# Design review of an antibody Fv against acyl carrier protein

The target was a bacterial acyl carrier protein: MNNFQDVWTNIVNLIADVKDVAVDDLSAETMLRTLELDSLDYVEMMVTIKRNYGITLEAELFINNPDITLGELCQHICE

The starting Fv paired a heavy chain (HC) with a light chain (LC): VH: QITLKESGPTLVKPTQTLTLTCTFSGFSLSTKFLTESWIRQPPGKALEWLALIYSWGKTNNNPSLKSRLTVTKDTSKNQVVLTMTNMDPVDTATYYCARSKNLTRFDYWGQGTLVTVSS VL: DIQMTQSPSSLSTSVGDRVTITCRASQGDKGFVAWYQQKPGKAPKLLIYEAKTLYSGVASRFSGSGSGTDFTFTISSLQPEDVATYFCQQFNNFRATFGQGTKLEIK

Co-folded model of the target and the binder:
């Protein structure tokens, strides 16, 4: 099982880097869609998660959960 | 309105197995990204987390209690059940069930049930 | 082994006073600290989560701050109904850990 705090740290640092936002402004209740990630940002995130945790984030996850939060994304990665 | 209610025996003898049931209303236990936990508090002492269970049934137990704990979920009855083996007087506590969202906080708690372990 | 250490263990002060309680986590975690109020014979009640977010319906005199390993809970002006035990709680790696509590009394 992947470590939630490690996953959380990697996800928020990645988002902060690509969107120039402070990590402290990100919350487990922040909806991913409000971050306005572009196609390249999503690809970078998916590749990073696959490399680091062996989890393939399928497009169906986001299609079926359009309001997915950062906390929920991290929980999914730790399944 | 969301409510959680613990039920089960209030007196257990040493070495016996405790079984407690938490009944949930106002939401479904199959709701994604919610977890349910068992937490206990010995009289006058700190709260101790025992275990959690995910919406899909996977559990995570406090490692200090190892294999003594089993948590199961019955979504048709909207219940979560704690089984704790080999009870000892030091396990005397008020047992709570609680719900967490996004693994950030316990937003709803049951009223608690005092379980006394004695001869 | 994750520990949450609260200070002070008890506090006696006057109505209207500012109350400050601190909590130190043995491992630094980003904003996953919650604060609870517990009155005798009652279940805990959530006040603050993610270190500083006020839970819905909680009075604005309650606040939280901190990051990393050091967290602070504040009551800006103590009211008679605030007599209770307060404790912090951390989620880390799918485990919850509670502080030992701070018993708050009025002189």
């Amino acid at each position: 099982m992947n470590n939630f705090q490690d996953v959380w740290t990697n996800i928020v640092n990645l988002i902060a880097d690509v969107k120039d936002v402070a990590v402290d402004d990100l919350s487990a209740e922040t909806m991913l869609r409000t971050l306005e990630l572009d196609s390249l940002d999503y690809v970078e995130m998916m590749v990073t998660i696959k490399r680091n945790y062996g989890i393939t984030l399928e497009a169906e996850l986001f299609i079926n959960n359009p309001d997915i939060t950062l906390g929920e994304l991290c929980q999914h990665i730790c399944e | 309105q969301i409510t959680l209610k613990e039920s089960g025996p209030t007196l257990v003898k040493p070495t016996q197995t405790l079984t407690l049931t938490c009944t949930f209303s106002g939401f479904s236990l199959s709701t994604k990204f919610l977890t349910e936990s068992w937490i206990r508090q010995p009289p006058g002492k700190a709260l101790e987390w025992l275990a959690l269970i995910y919406s899909w049934g996977k559990t995570n137990n406090n490692p200090s209690l190892k294999s003594r704990l089993t948590v199961t979920k019955d979504t048709s009855k909207n219940q979560v059940v704690l089984t704790m083996t080999n009870m000892d007087p030091v396990d005397t506590a008020t047992y709570y069930c609680a719900r967490s969202k996004n693994l950030t906080r316990f937003d709803y708690w049951g009223q608690g049930t005092l379980v006394t372990v004695s001869s | 082994d994750i520990q949450m250490t609260q200070s002070p263990s008890s506090l006696s002060t006057s109505v209207g006073d500012r109350v400050t309680i601190t909590c130190r986590a043995s491992q630094g975690d980003k904003g996953f600290v919650a604060w609870y109020q517990q009155k005798p014979g009652k279940a805990p009640k959530l006040l603050i989560y993610e270190a500083k977010t006020l839970y819905s319906g909680v009075a604005s005199r309650f606040s939280g701050s901190g990051s990393g390993t050091d967290f602070t809970f504040t009551i800006s002006s103590l009211q008679p109904e605030d007599v209770a035990t307060y404790f912090c709680q951390q989620f880390n790696n799918f485990r919850a850990t509670f502080g030992q509590g701070t018993k708050l009394e009025i002189k």

All structures and outcomes here were computed, and none was measured at the bench. Numbering runs sequentially along each chain and follows no antibody scheme.

In the starting design, LC Phe32, LC Phe94 and HC Leu103 surrounded the target's helical Phe4. HC Arg105, LC Tyr49 and LC Glu50 made polar contacts with the target loop from Ser27 to Glu29. Toward the target's C-terminus, HC Phe33 lay against helical Glu72 and Gln75, and HC Trp56 against Glu79.

## The target's N-terminal region and nearby loops

Trial 1 changed LC glycine 31 to lysine in CDR-L1, where the glycine had no stable target contact. Predicted binding improved, and the variant became the incumbent. The lysine lay against target Trp8 and hydrogen-bonded to the Leu26 backbone, suggesting that its long stem and terminal amine used surface that glycine could not reach.

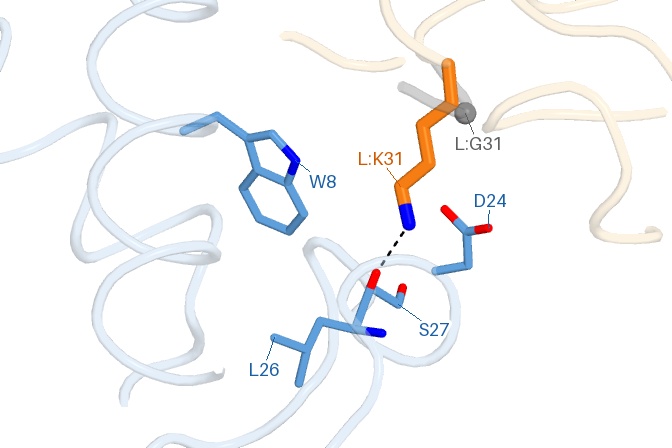
LC glycine 31 to lysine, with the old residue gray, the new one orange, and target Trp8, Asp24, Leu26 and Ser27 blue. Each close-up shows one of several predicted models, with close polar atoms joined by dashes; the text counts only contacts that most of the models share.

Trial 2 combined HC lysine 101 to arginine in CDR-H3 with LC asparagine 93 to aspartate in CDR-L3. The lysine had grazed target Glu29, while the asparagine had touched Asn3 and bonded through its backbone to Gln5. If tested, the pair would be expected to trail the incumbent, and it was dropped. Arg101 formed a salt bridge with target Glu72 and Asp93 hydrogen-bonded to Asn3, but HC Leu103 left Gln75 and LC Lys31 left Trp8. The lost packing may have outweighed the polar gains.

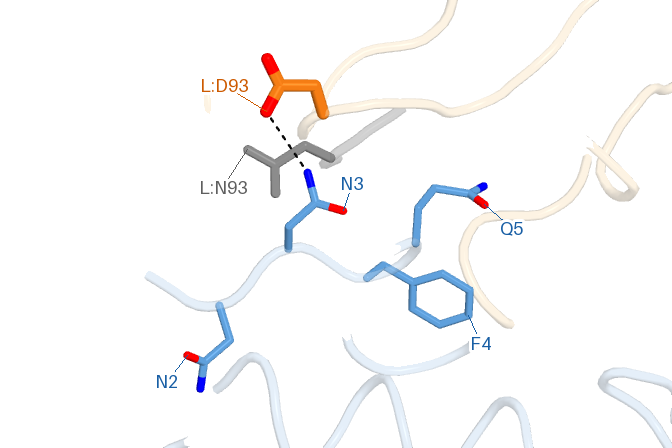
LC asparagine 93 to aspartate, beside target Asn2, Asn3, Phe4 and Gln5.

Trial 3 changed LC phenylalanine 94 to asparagine, replacing a ring that rested on target Met1 and Cys78. For binding, the mutation was predicted to be beneficial, and it was carried forward. The asparagine hydrogen-bonded to the backbone of target Asn2 and Phe4. This stretch of main chain apparently suited a small amide better than a hydrophobic ring.

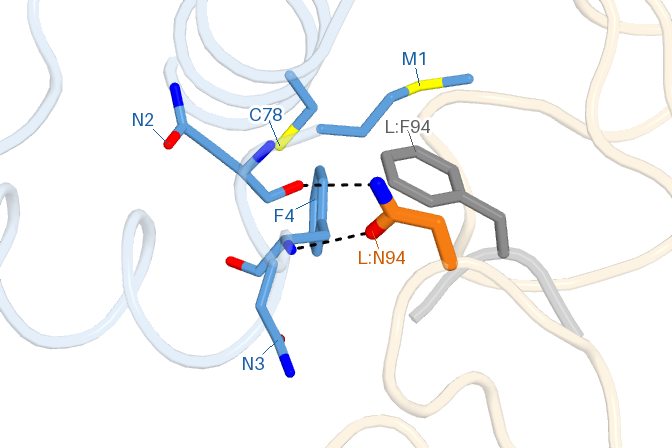
LC phenylalanine 94 to asparagine, with target Met1 through Phe4 and Cys78.

Trial 4 paired HC lysine 58 to tyrosine in CDR-H2 with HC leucine 103 to lysine in CDR-H3. The original residues had touched target Met1 and Phe4, respectively. Predicted binding deteriorated sharply, and the incumbent stood. The variant could not be placed reliably on the target, so its contacts were unknown. A charge beside Phe4 was a plausible cause, but neither mutation was tried alone.

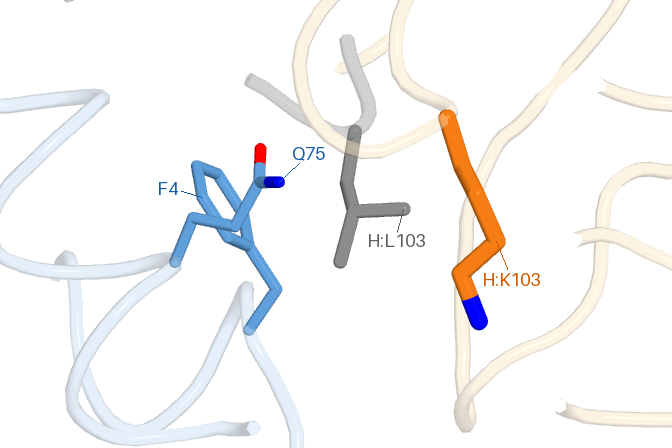
HC leucine 103 to lysine, overlaid on the earlier design's pose near target Phe4 and Gln75.

## The C-terminal helix and CDR-H2

Trial 5 changed HC phenylalanine 33 to arginine in CDR-H1. The ring had covered target Asn65, Ile68 and Glu72, and its backbone had bonded to Gln75. The variant was expected to finish far behind the incumbent and was discarded. Arginine lay along target Glu72 and Gln75, hydrogen-bonding to His76 and the Glu72 backbone. Those bonds probably could not replace the packing of an aromatic ring.

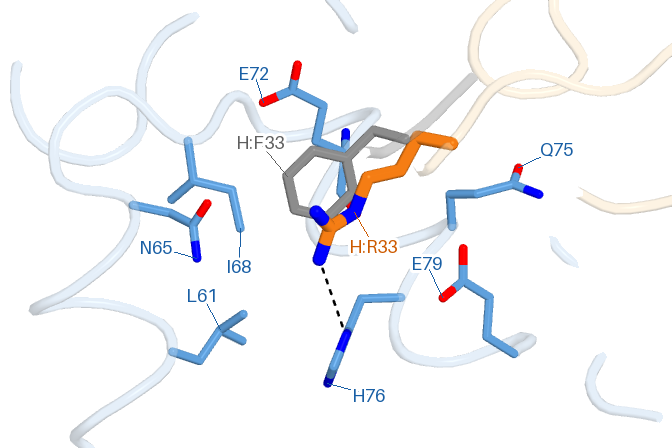
HC phenylalanine 33 to arginine, among target Asn65, Ile68, Glu72, Gln75 and His76.

Trial 6 combined HC tyrosine 54 to valine in CDR-H2 with LC lysine 31 to leucine. The tyrosine had contacted target Met1 and Glu79, and the lysine had bonded to the Leu26 backbone. The pair was computed to be detrimental and was not kept. Valine retained both contacts, whereas leucine found no lasting partner. Losing the amine's hydrogen bond may have mattered, as may losing the ring.

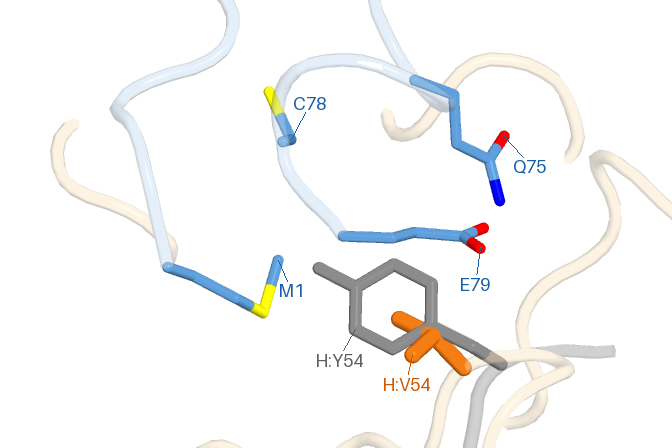
HC tyrosine 54 to valine, with target Met1, Gln75, Cys78 and Glu79.

Trial 7 changed HC threonine 59 to asparagine, at a CDR-H2 position that only brushed target Met1. Predicted binding was essentially unchanged, so threonine stayed. The asparagine made no consistent contact, as might be expected at the edge of the interface.

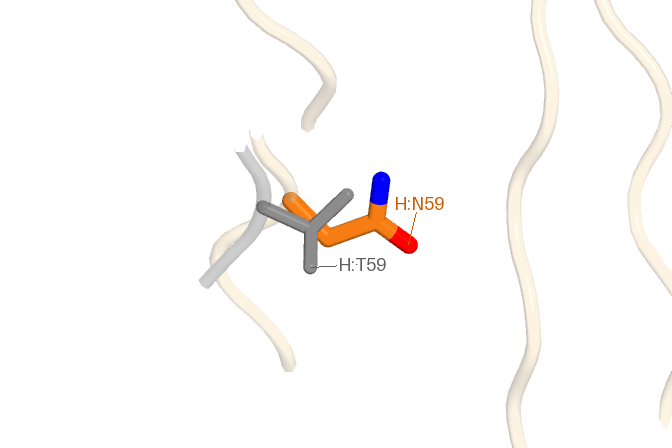
HC threonine 59 to asparagine, with no target residue near enough to draw.

## CDR-H3, CDR-H1 and CDR-L1 across the helices

Trial 8 changed HC lysine 101 to tyrosine, where the lysine had formed a salt bridge with target Glu29. The variant was expected to come out level with the incumbent and was not adopted. Tyrosine rested on target Glu72 and hydrogen-bonded to it and Thr69, apparently an even trade.

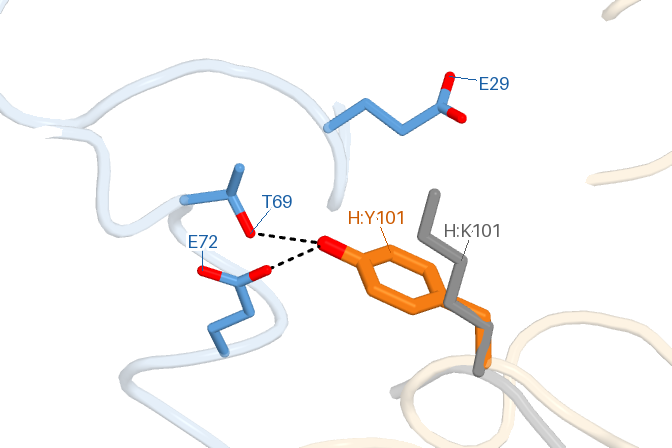
HC lysine 101 to tyrosine, near target Glu29, Thr69 and Glu72.

Trial 9 joined LC phenylalanine 32 to tryptophan with LC asparagine 93 to tyrosine. The phenylalanine had nestled among target Phe4, Gln5, Trp8 and Ala28, and the asparagine had hydrogen-bonded to Asn3. The modelled effect on binding was detrimental, and neither was retained. Tryptophan reached the same partners, tyrosine touched Asn3 without the hydrogen bond, and LC Glu50 lost its bond to target Ser27. The added bulk seemed to cost polar contacts without engaging new residues.

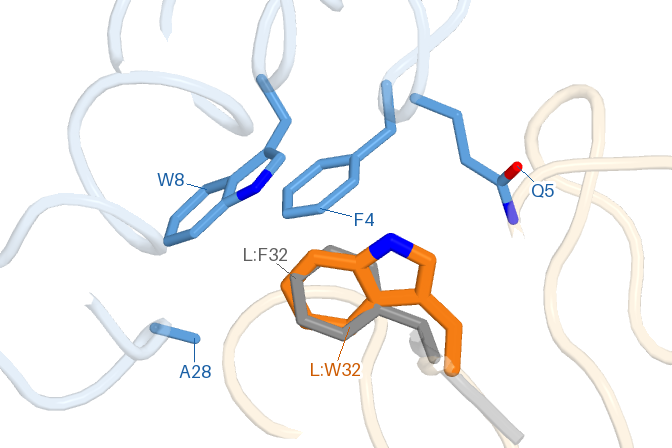
LC phenylalanine 32 to tryptophan, with target Phe4, Gln5, Trp8 and Ala28.

Trial 10 combined HC phenylalanine 33 to tyrosine with HC tryptophan 56 to serine. The phenylalanine had lain on target Asn65, Ile68 and Glu72, while the tryptophan by then only skimmed Glu79. Predicted binding improved, and both mutations entered the incumbent. Tyrosine packed along target Glu72, Gln75 and His76, kept the backbone bond to Gln75, and hydrogen-bonded to His76. Serine hardly reached Glu79. Since arginine had also bonded to His76, any benefit at position 33 probably depended on keeping the ring, though removing the tryptophan may have helped too.

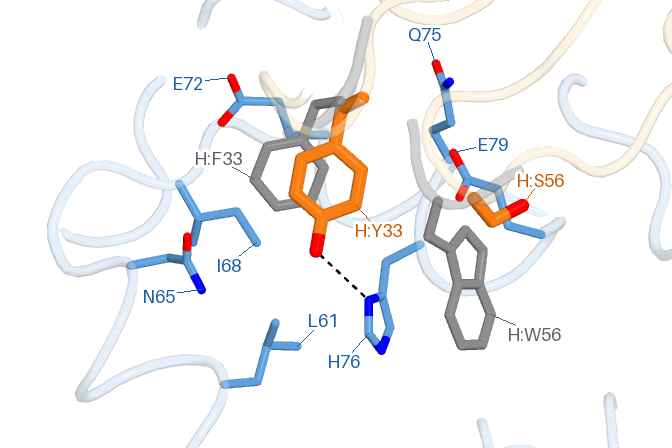
HC phenylalanine 33 to tyrosine and tryptophan 56 to serine, with target Ile68, Glu72, Gln75, His76 and Glu79.

Trial 11 paired HC leucine 34 to phenylalanine with LC phenylalanine 32 to aspartate. The leucine had scarcely met target Gln75, whereas the LC ring had sat against Phe4, Trp8 and Ala28. If tested, this variant would be expected to fall far behind the incumbent, and it was set aside. HC Phe34 remained peripheral, LC Asp32 held no stable contact, and HC Tyr33 lost its bond to target His76. Trading a ring for a carboxylate at a hydrophobic patch was the likeliest cause, although it was not isolated.

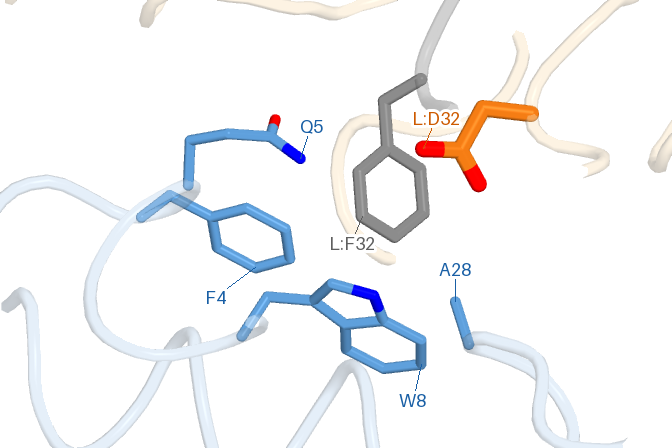
LC phenylalanine 32 to aspartate, with target Phe4, Gln5, Trp8 and Ala28.

Trial 12 changed HC asparagine 102 to arginine and HC arginine 105 to methionine. The asparagine had touched target Phe4, Gly71 and Glu72, with a backbone bond to Gln75, and the arginine had formed a salt bridge with Glu29. For binding, the pair was predicted to be neutral, and the incumbent remained. Met105 had no steady partner, but Arg102 took up the Glu29 bridge and contacted target Ala28, Gly71 and Glu72. Relocating the charge may have compensated for its removal.

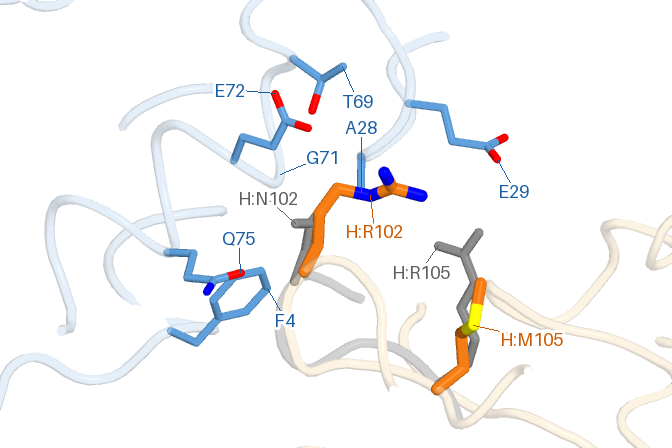
HC asparagine 102 to arginine and arginine 105 to methionine, near target Phe4, Ala28, Glu29, Gly71 and Glu72.

Trial 13 combined HC lysine 101 to histidine with LC lysine 30 to asparagine. The HC lysine had paired with target Glu29, and the LC lysine had grazed Gln5 and Thr9. Computed binding improved, making this variant the incumbent. Histidine packed against and hydrogen-bonded to target Glu72, asparagine settled on Gln5, and HC Tyr33 gained contact with Ile68. Reaching Glu72 had not been enough for tyrosine at HC 101, so the gain may have come from LC Asn30, from histidine's smaller ring, or from both.

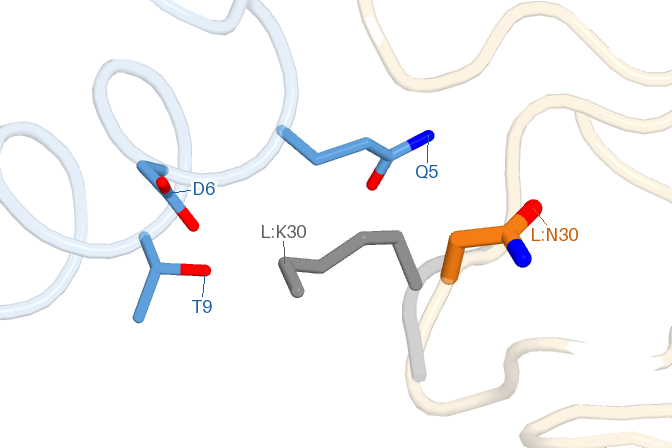
LC lysine 30 to asparagine, beside target Gln5, Asp6 and Thr9.

## Where the target's termini meet

Trial 14 changed HC tyrosine 54 to lysine, where the ring had leaned on target Gln75 and Glu79. The variant was expected to come out behind the incumbent and was dropped. Lysine touched target Met1 and Glu79 without forming a salt bridge. Hydrogen bonds appeared nearby, but HC Tyr33, HC Asn60 and LC Phe91 lost packing on target Ile68, Met1 and Phe4, respectively. The ring may have helped seat the wider interface.

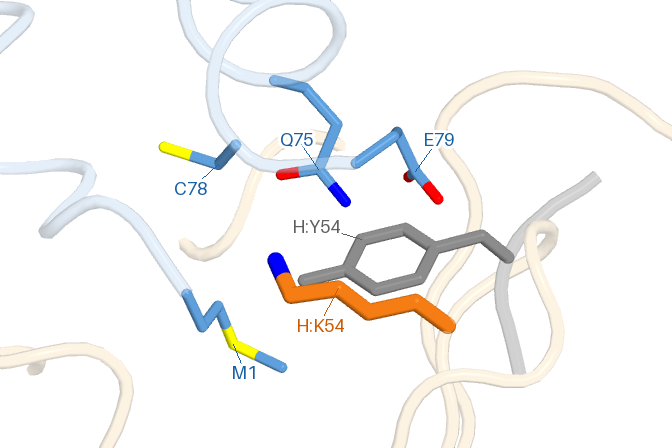
HC tyrosine 54 to lysine, with target Met1, Gln75, Cys78 and Glu79.

Trial 15 changed HC tyrosine 54 to phenylalanine, at the same contact with target Gln75 and Glu79. The predicted effect was neutral, and tyrosine stayed. Phenylalanine kept both partners and also touched Met1, suggesting that the hydroxyl was dispensable.

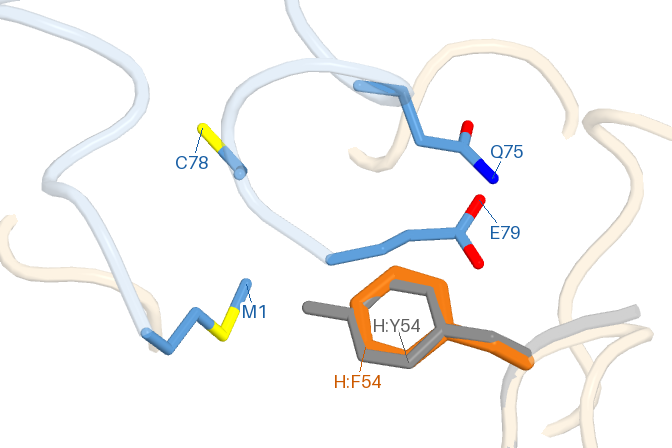
HC tyrosine 54 to phenylalanine, with target Met1, Gln75, Cys78 and Glu79.

## The whole interface

The variant from trial 13 ranked highest and was predicted to bind far better than the start: VH: QITLKESGPTLVKPTQTLTLTCTFSGFSLSTKYLTESWIRQPPGKALEWLALIYSSGKTNNNPSLKSRLTVTKDTSKNQVVLTMTNMDPVDTATYYCARSHNLTRFDYWGQGTLVTVSS VL: DIQMTQSPSSLSTSVGDRVTITCRASQGDNKFVAWYQQKPGKAPKLLIYEAKTLYSGVASRFSGSGSGTDFTFTISSLQPEDVATYFCQQFNNNRATFGQGTKLEIK

It carried HC Tyr33, Ser56 and His101, together with LC Asn30, Lys31 and Asn94.

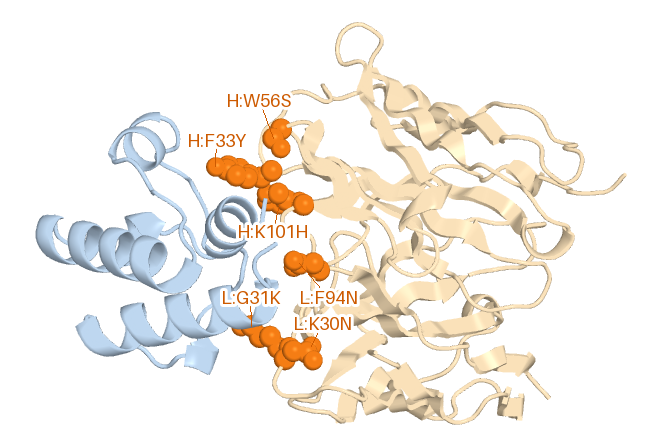
The final complex, with the target pale blue, the binder pale orange, and side chains that differ from the start as orange spheres.

The predictions favored hydrophobic cover for target Phe4 and Trp8, supplied by LC Phe32 with HC Leu103 alongside. They also favored aromatic rings at HC 33 and 54, along the target's C-terminal helix and tail. Target backbone was well served by hydrogen-bonding side chains: a long lysine at LC 31 and a compact asparagine at LC 94, each beneficial alone. Target Glu29 retained a positive partner, which could apparently sit at HC 102 or 105, while HC His101 met Glu72.

The clearest thing to avoid was replacing the ring at HC 33 or 54 with a flexible cation. The predictions also disfavored charge at LC 32 or HC 103, extra bulk at LC 32, and replacement of LC Asn93, although those cautions rested on paired mutations.